A surface that mixes exposed aromatic and aliphatic side chains with charged ones poses a double problem: a binder must cover the greasy groups without stranding the charges away from water. Here that surface is a helix and its neighboring loops on a GPW/gp25 family protein from Kordiimonadales.

Target sequence: MVTLEEDIVQSLIILLGTTPGERPMRPDYGCDLHRYLFEELDDSLCRYLRNLIQIAINRYEPRIDLNSVEYRADTAIGLIEFDIVYSVRTTSKVGNIVYPLYLEGGQPA

Starting 75-residue minibinder: NPNYIFDEEEVKKLVREKFEHSELAKTPRAFFKFMNYVFDEAEKRGQLYIAKSVLKVFEDNPEELKELIRKAKAQ

Backbone model:
């Protein structure tokens, strides 16, 4: 049995892990985080991806109020971690997930 | 929520058609910087996070959009 809070976490992970167009019945569902995997990790990219996450969550996860999406980057390994904090509308409980994204940009061919 | 519709290709098209053909939509780095400015301005104004709606707000204030494009190119 999955609780409301667990179901919301699973929904967010699925949303952020889905590329738009993968769902034929809902072609705009998802978040296009992997389009720029080969770009160099810098603040402009991280902020852009953070904004895409905000848009996707606000569009496709109506059970929450999104409080913040913050990011931290580890350029040595090409990792961006998104700290997503939200409030569940029906319970007022605060939830949090960390969503990792590994980039391949900046490496010599 | 239909107010949170974002389509990256539609935004690039709007930039080319409405605000002169510029390098902002042709290179990823310039596009990120421009869109980040657009999103920052939308947030300050309490606007919805849809790029089409945000760009429509700037259609009513073309001098603000020109300044944003200038700032994005300077970065």
């Amino acid at each position: 049995m999955v609780t409301l809070e667990e179901d919301i976490v699973q929904s967010l992970i699925i949303l952020l892990g889905t590329t738009p167009g993968e769902r034929p019945m809902r072609p705009d569902y998802g978040c296009d985080l992997h389009r720029y995997l080969f770009e160099e990790l810098d603040d402009s990219l991280c902020r852009y991806l953070r904004n895409l996450i905000q848009i996707a969550i606000n569009r496709y996860e109506p059970r929450i109020d999104l409080n913040s999406v913050e990011y931290r980057a580890d350029t040595a390994i090409g990792l961006i971690e998104f700290d997503i904090v939200y409030s569940v509308r029906t319970t007022s409980k605060v939830g949090n997930i960390v969503y990792p994204l590994y980039l391949e940009g900046g490496q010599p061919a | 929520n239909p107010n949170y519709i974002f389509d990256e290709e539609e935004v690039k098209k709007l930039v080319r058609e409405k605000f002169e053909h510029s390098e902002l939509a042709k290179t990823p780095r310039a596009f990120f910087k421009f869109m980040n400015y657009v999103f920052d301005e939308a947030e300050k104004r309490g606007q919805l996070y849809i790029a089409k709606s945000v760009l429509k707000v700037f259609e009513d204030n073309p001098e603000e959009l020109k300044e944003l494009i200038r700032k994005a190119k300077a970065q």

All structures and binding outcomes here are computed predictions, not measurements. Each mutant carries swaps in the binder and is compared with the baseline, the best design so far.

## Mutant 1

What does Y4->P do in the N-terminal loop? Predicted binding is reduced. Y4 lies against target N58 and R59, whereas the mutant has no reliable placement. Proline may cost both that packing and the loop's flexibility.

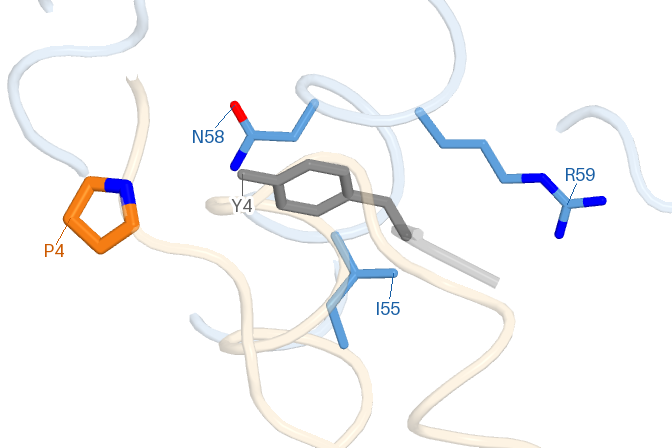
Y4->P overlaid on the earlier pose near target I55, N58 and R59, with the old side chain gray, the new orange and the target blue. Dashes in these pictures mark polar contacts in a single prediction; the text counts only contacts that most of the models share.

## Mutant 2

How does E8->R, a charge reversal in helix 1, fare? It ranks worse. E8 forms a salt bridge with target R35 and a hydrogen bond to target Y36. Arginine would plausibly repel R35, though the mutant's pose is uncertain.

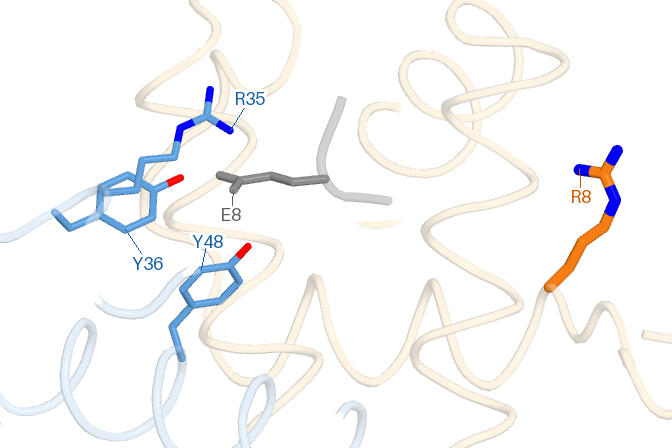
E8->R overlaid on the earlier pose, with target R35, Y36 and Y48.

## Mutant 3

What follows from F39->M in helix 3? The mutant is a poorer predicted binder. F39 rests on target Y48, N51 and I55. No dependable pose emerges with methionine, suggesting that a flexible chain cannot replace the flat ring.

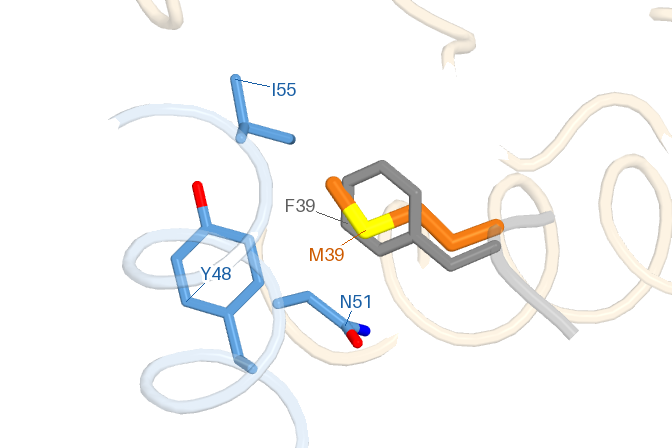
F39->M with target Y48, N51 and I55.

## Mutant 4

How do N3->I, I5->V, E8->Y and N36->D act together? They rank far worse, with no settled pose. N3 has no steady contact, and I5 touches target R59. Tyrosine removes the charge paired with target R35, while aspartate lacks the amide that N36 uses to hydrogen-bond to the target helix. Either loss could matter, but neither is isolated.

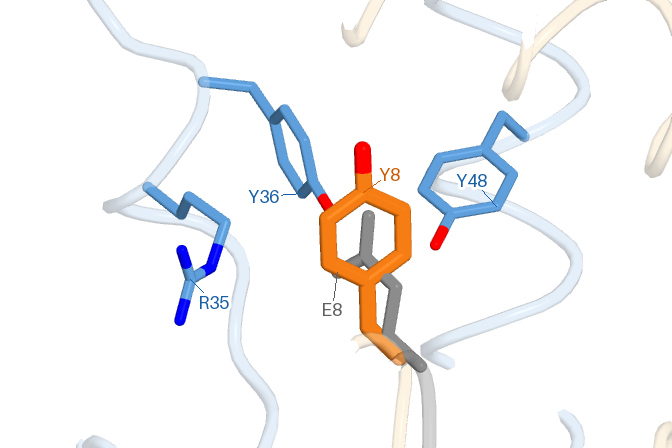
E8->Y with target R35, Y36 and Y48.

## Mutant 5

What about N1->F, E9->L, R29->Y and F39->L? Predicted binding is greatly reduced, and the placement is unreliable. N1 only grazes target R59, but E9 pairs with target R35, and R29 with target E39 and D42. Removing these charges along with the F39 ring probably compounds several losses.

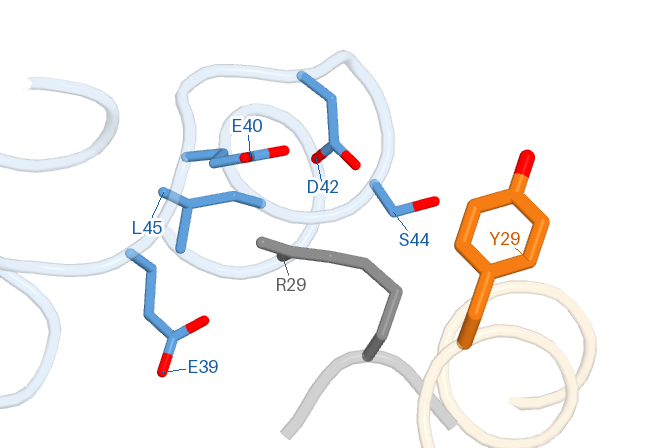
R29->Y overlaid on the earlier pose, with target E39, E40 and D42.

## Mutant 6

Where do E8->F, R29->M, F31->Q and F32->L leave the design? It is predicted to bind far worse. The swaps remove the salt-bridging charges of E8 and R29 and the helix 3 rings that meet target Y48. No trustworthy pose remains, and the blame cannot be divided.

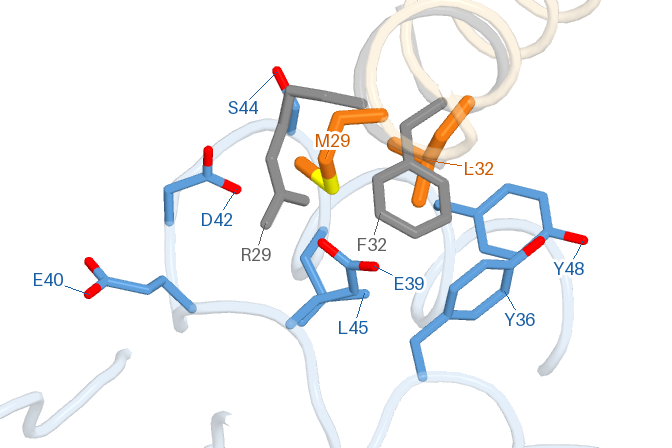
F32->L and R29->M with target Y36, E39, D42 and Y48.

## Mutant 7

What does N36->R do alone in helix 3? It makes a much poorer predicted binder. N36 hydrogen-bonds to target N51 and to the backbone of target S44 and Y48. Arginine is probably too long for so close an approach and may repel target R47, although its own contacts are unresolved.

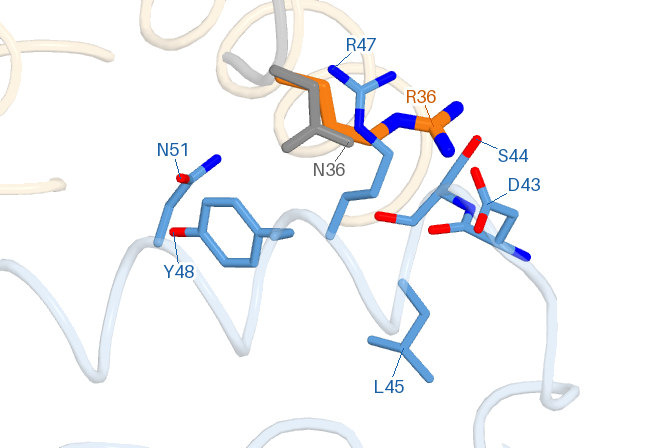
N36->R overlaid on the earlier pose, with target S44, R47, Y48 and N51.

## Mutant 8

And F32->Q, one helical turn earlier? This ranks far worse and yields no clear pose. F32 nestles among target Y36, S44, L45 and Y48. A polar amide likely cannot repay the cost of shedding water in that largely hydrophobic spot.

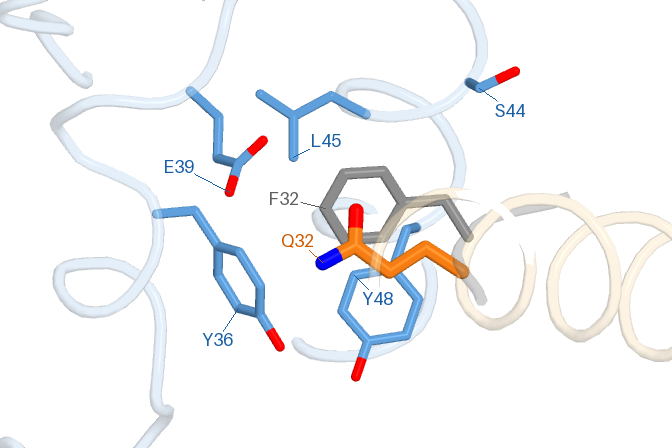
F32->Q with target Y36, S44, L45 and Y48.

## Mutant 9

What comes of E10->K, A25->V, L48->K and L68->M? Predicted binding is improved, and all four swaps enter the baseline. None of these positions, spread over helices 1, 2 and 5 and a loop, steadily touches the target before or after. Elsewhere, Y4 leaves target N58 and R59, and E8 no longer sits near the like charge of target D32. The contacts do not clearly explain the gain.

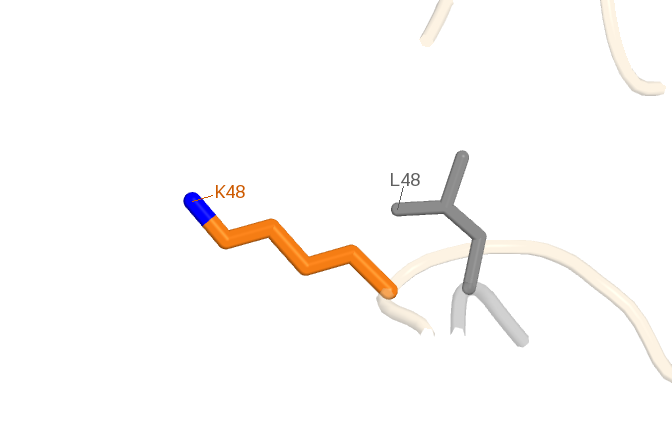
L48->K, with no target residue close enough to draw.

## Mutant 10

How do I5->A, E8->Y, F39->N and I50->L compare? The mutant is predicted to bind much worse. A5 loses the packing on target D28 and R59, and Y8 keeps none of the bonds to target R35, Y36 and Y48. N39 retains target N51 but gives up Y48 and I55, while position 50 stays out of contact. The E9 salt bridge also disappears, so polar and hydrophobic losses probably both contribute.

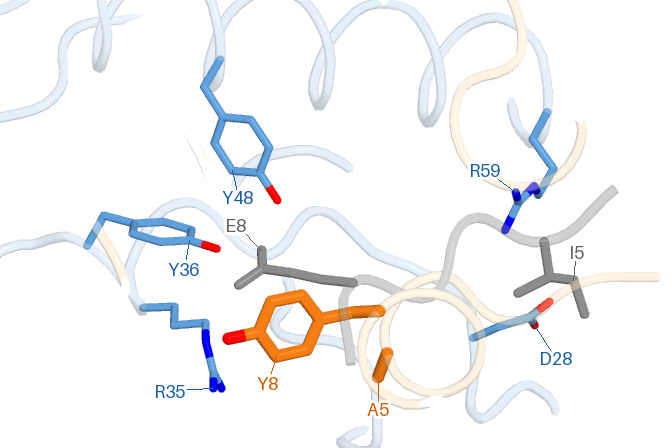
E8->Y and I5->A with target D28, R35, Y36, Y48 and R59.

## Mutant 11

What is the effect of A30->L in helix 3? It ranks far better and joins the baseline. Neither side chain makes steady target contact, yet the binder's N-terminal loop gains a hold: N1 hydrogen-bonds to the backbone of target L66, the P2 backbone bonds to target N58, and Y4 meets target I55. Leucine may act indirectly by adjusting the binder's own packing.

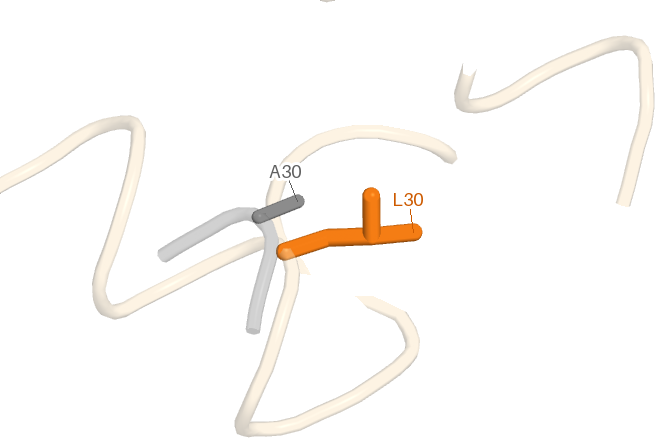
A30->L, with no target residue close enough to draw.

## Mutant 12

How does F6->W fare in the N-terminal loop? It is a poorer predicted binder. Tryptophan covers target Y48, L52 and I55 just as phenylalanine does, and R29 even regains a salt bridge to target E39 that the baseline lacks. The contacts leave this result unexplained, though the larger ring may fit less comfortably.

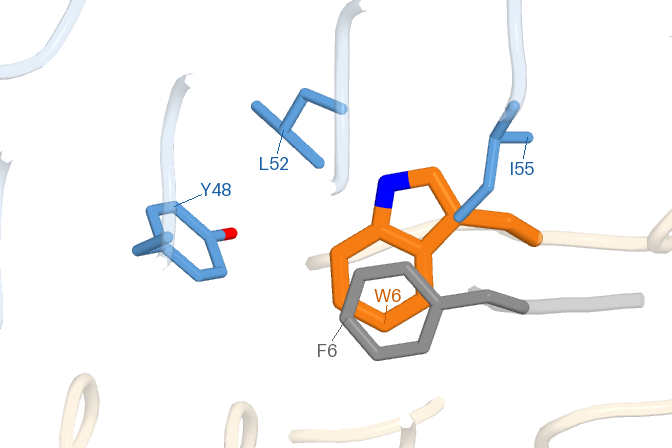
F6->W with target Y48, L52 and I55.

## Mutant 13

What happens with P2->I, Y4->R, E8->L and K12->I? Predicted binding is sharply reduced, and the binder shifts. I2 trades the bond to target N58 for a brush with target R89, and R4 loses target I55. L8 now lies on I55, I12 only skims target Y48, and F6 leaves its hydrophobic patch. Losing the bonds from helix 1 to target R35 and Y36 may let the binder slide.

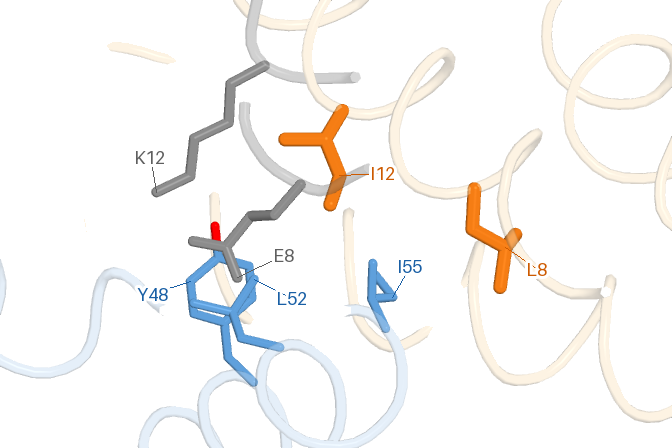
E8->L and K12->I with target Y48, L52 and I55, the old binder overlaid on the new pose.

## Mutant 14

What do P2->A, E8->D, F32->L and N36->Q produce? The mutant ranks far worse and cannot be placed reliably. In the baseline, P2 bonds to target N58, E8 reaches target R35, and F32 and N36 sit against target S44 and Y48. The swaps broadly preserve chemical class, which suggests that length and shape matter somewhere in this set.

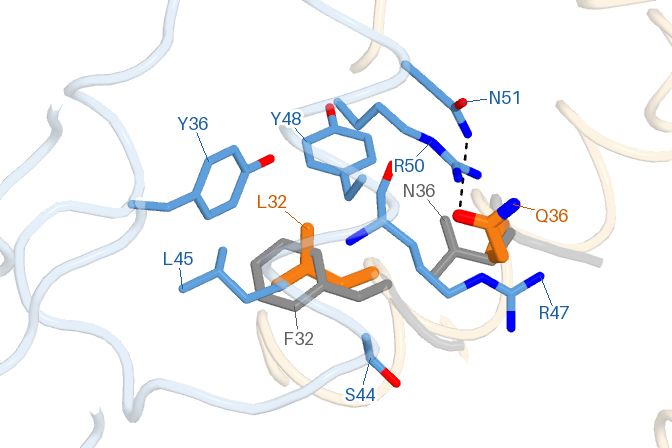
F32->L and N36->Q with target Y36, S44, R47 and Y48.

## Mutant 15

What does the loop swap Y49->D do? Predicted binding is essentially unchanged, so the baseline keeps Y49. Neither residue steadily contacts the target, which may explain the tolerance. A new hydrogen bond from the Y4 backbone to target R59 brings no evident benefit.

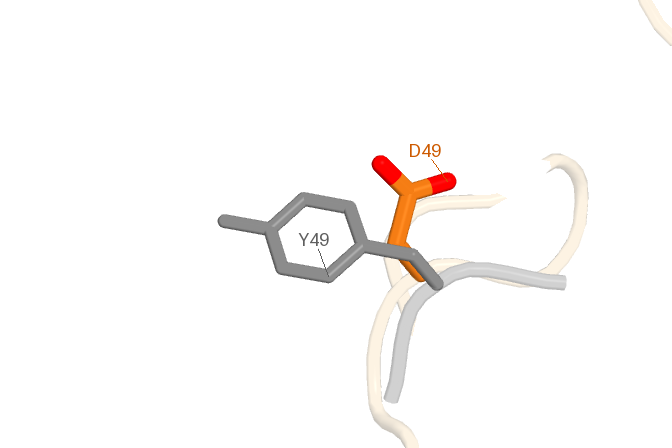
Y49->D, with no target residue close enough to draw.

## Mutant 16

How do Y4->D, F31->I, N36->D and F39->L turn out? They give a far poorer predicted binder with no definite pose. The rings that cover target Y48 and I55 from positions 4, 31 and 39 are gone, and aspartate cannot donate hydrogen bonds to the target backbone as N36 can. Any of these could contribute.

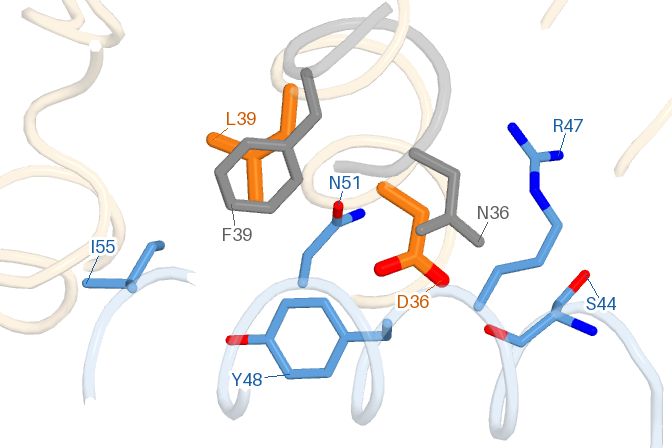
N36->D and F39->L overlaid on the earlier pose, with target S44, Y48, N51 and I55.

## Mutant 17

What does F31->I do by itself? It is predicted to bind far worse. F31 leans from helix 3 onto target Y48, and the mutant finds no convincing pose. Isoleucine is shorter, nonaromatic and branched near the backbone, so it may miss Y48 or disturb the binder's packing.

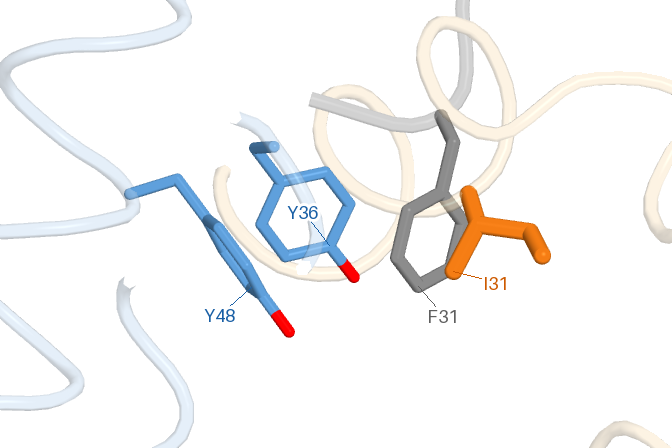
F31->I with target Y36 and Y48.

## What this target wants

The best design carries E10->K, A25->V, A30->L, L48->K and L68->M. It ranks far better than the start, and its interface is confidently predicted.

Final sequence: NPNYIFDEEKVKKLVREKFEHSELVKTPRLFFKFMNYVFDEAEKRGQKYIAKSVLKVFEDNPEELKEMIRKAKAQ

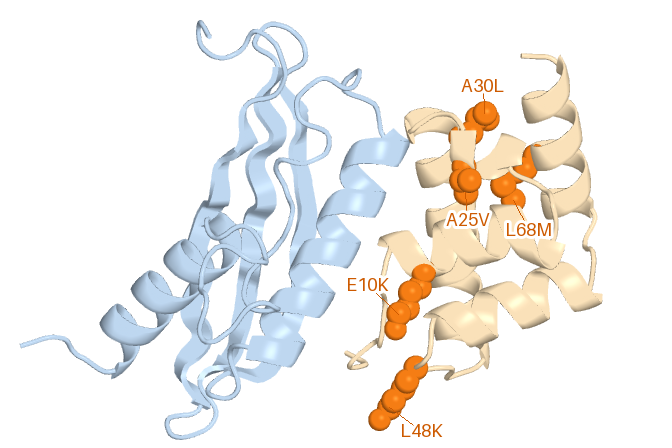
The final complex, with the target pale blue, the binder pale orange and side chains that differ from the start as orange spheres.

The predictions favor phenylalanine at binder positions 6, 31, 32 and 39, surrounding target Y48 and covering its hydrophobic neighbors. They also favor a compact asparagine at 36 for the target backbone and glutamate at 8 for target R35 and Y36. Single swaps support each choice, most strongly at 31, 32 and 36. Binder E9 and D40 add salt bridges to target R35 and R47, though neither is tested alone.

For predicted binding, avoid replacing or enlarging these rings, and avoid arginine at 8 or 36. The predicted gains come from keeping this face intact and changing positions that do not touch the target, most clearly by placing leucine at 30.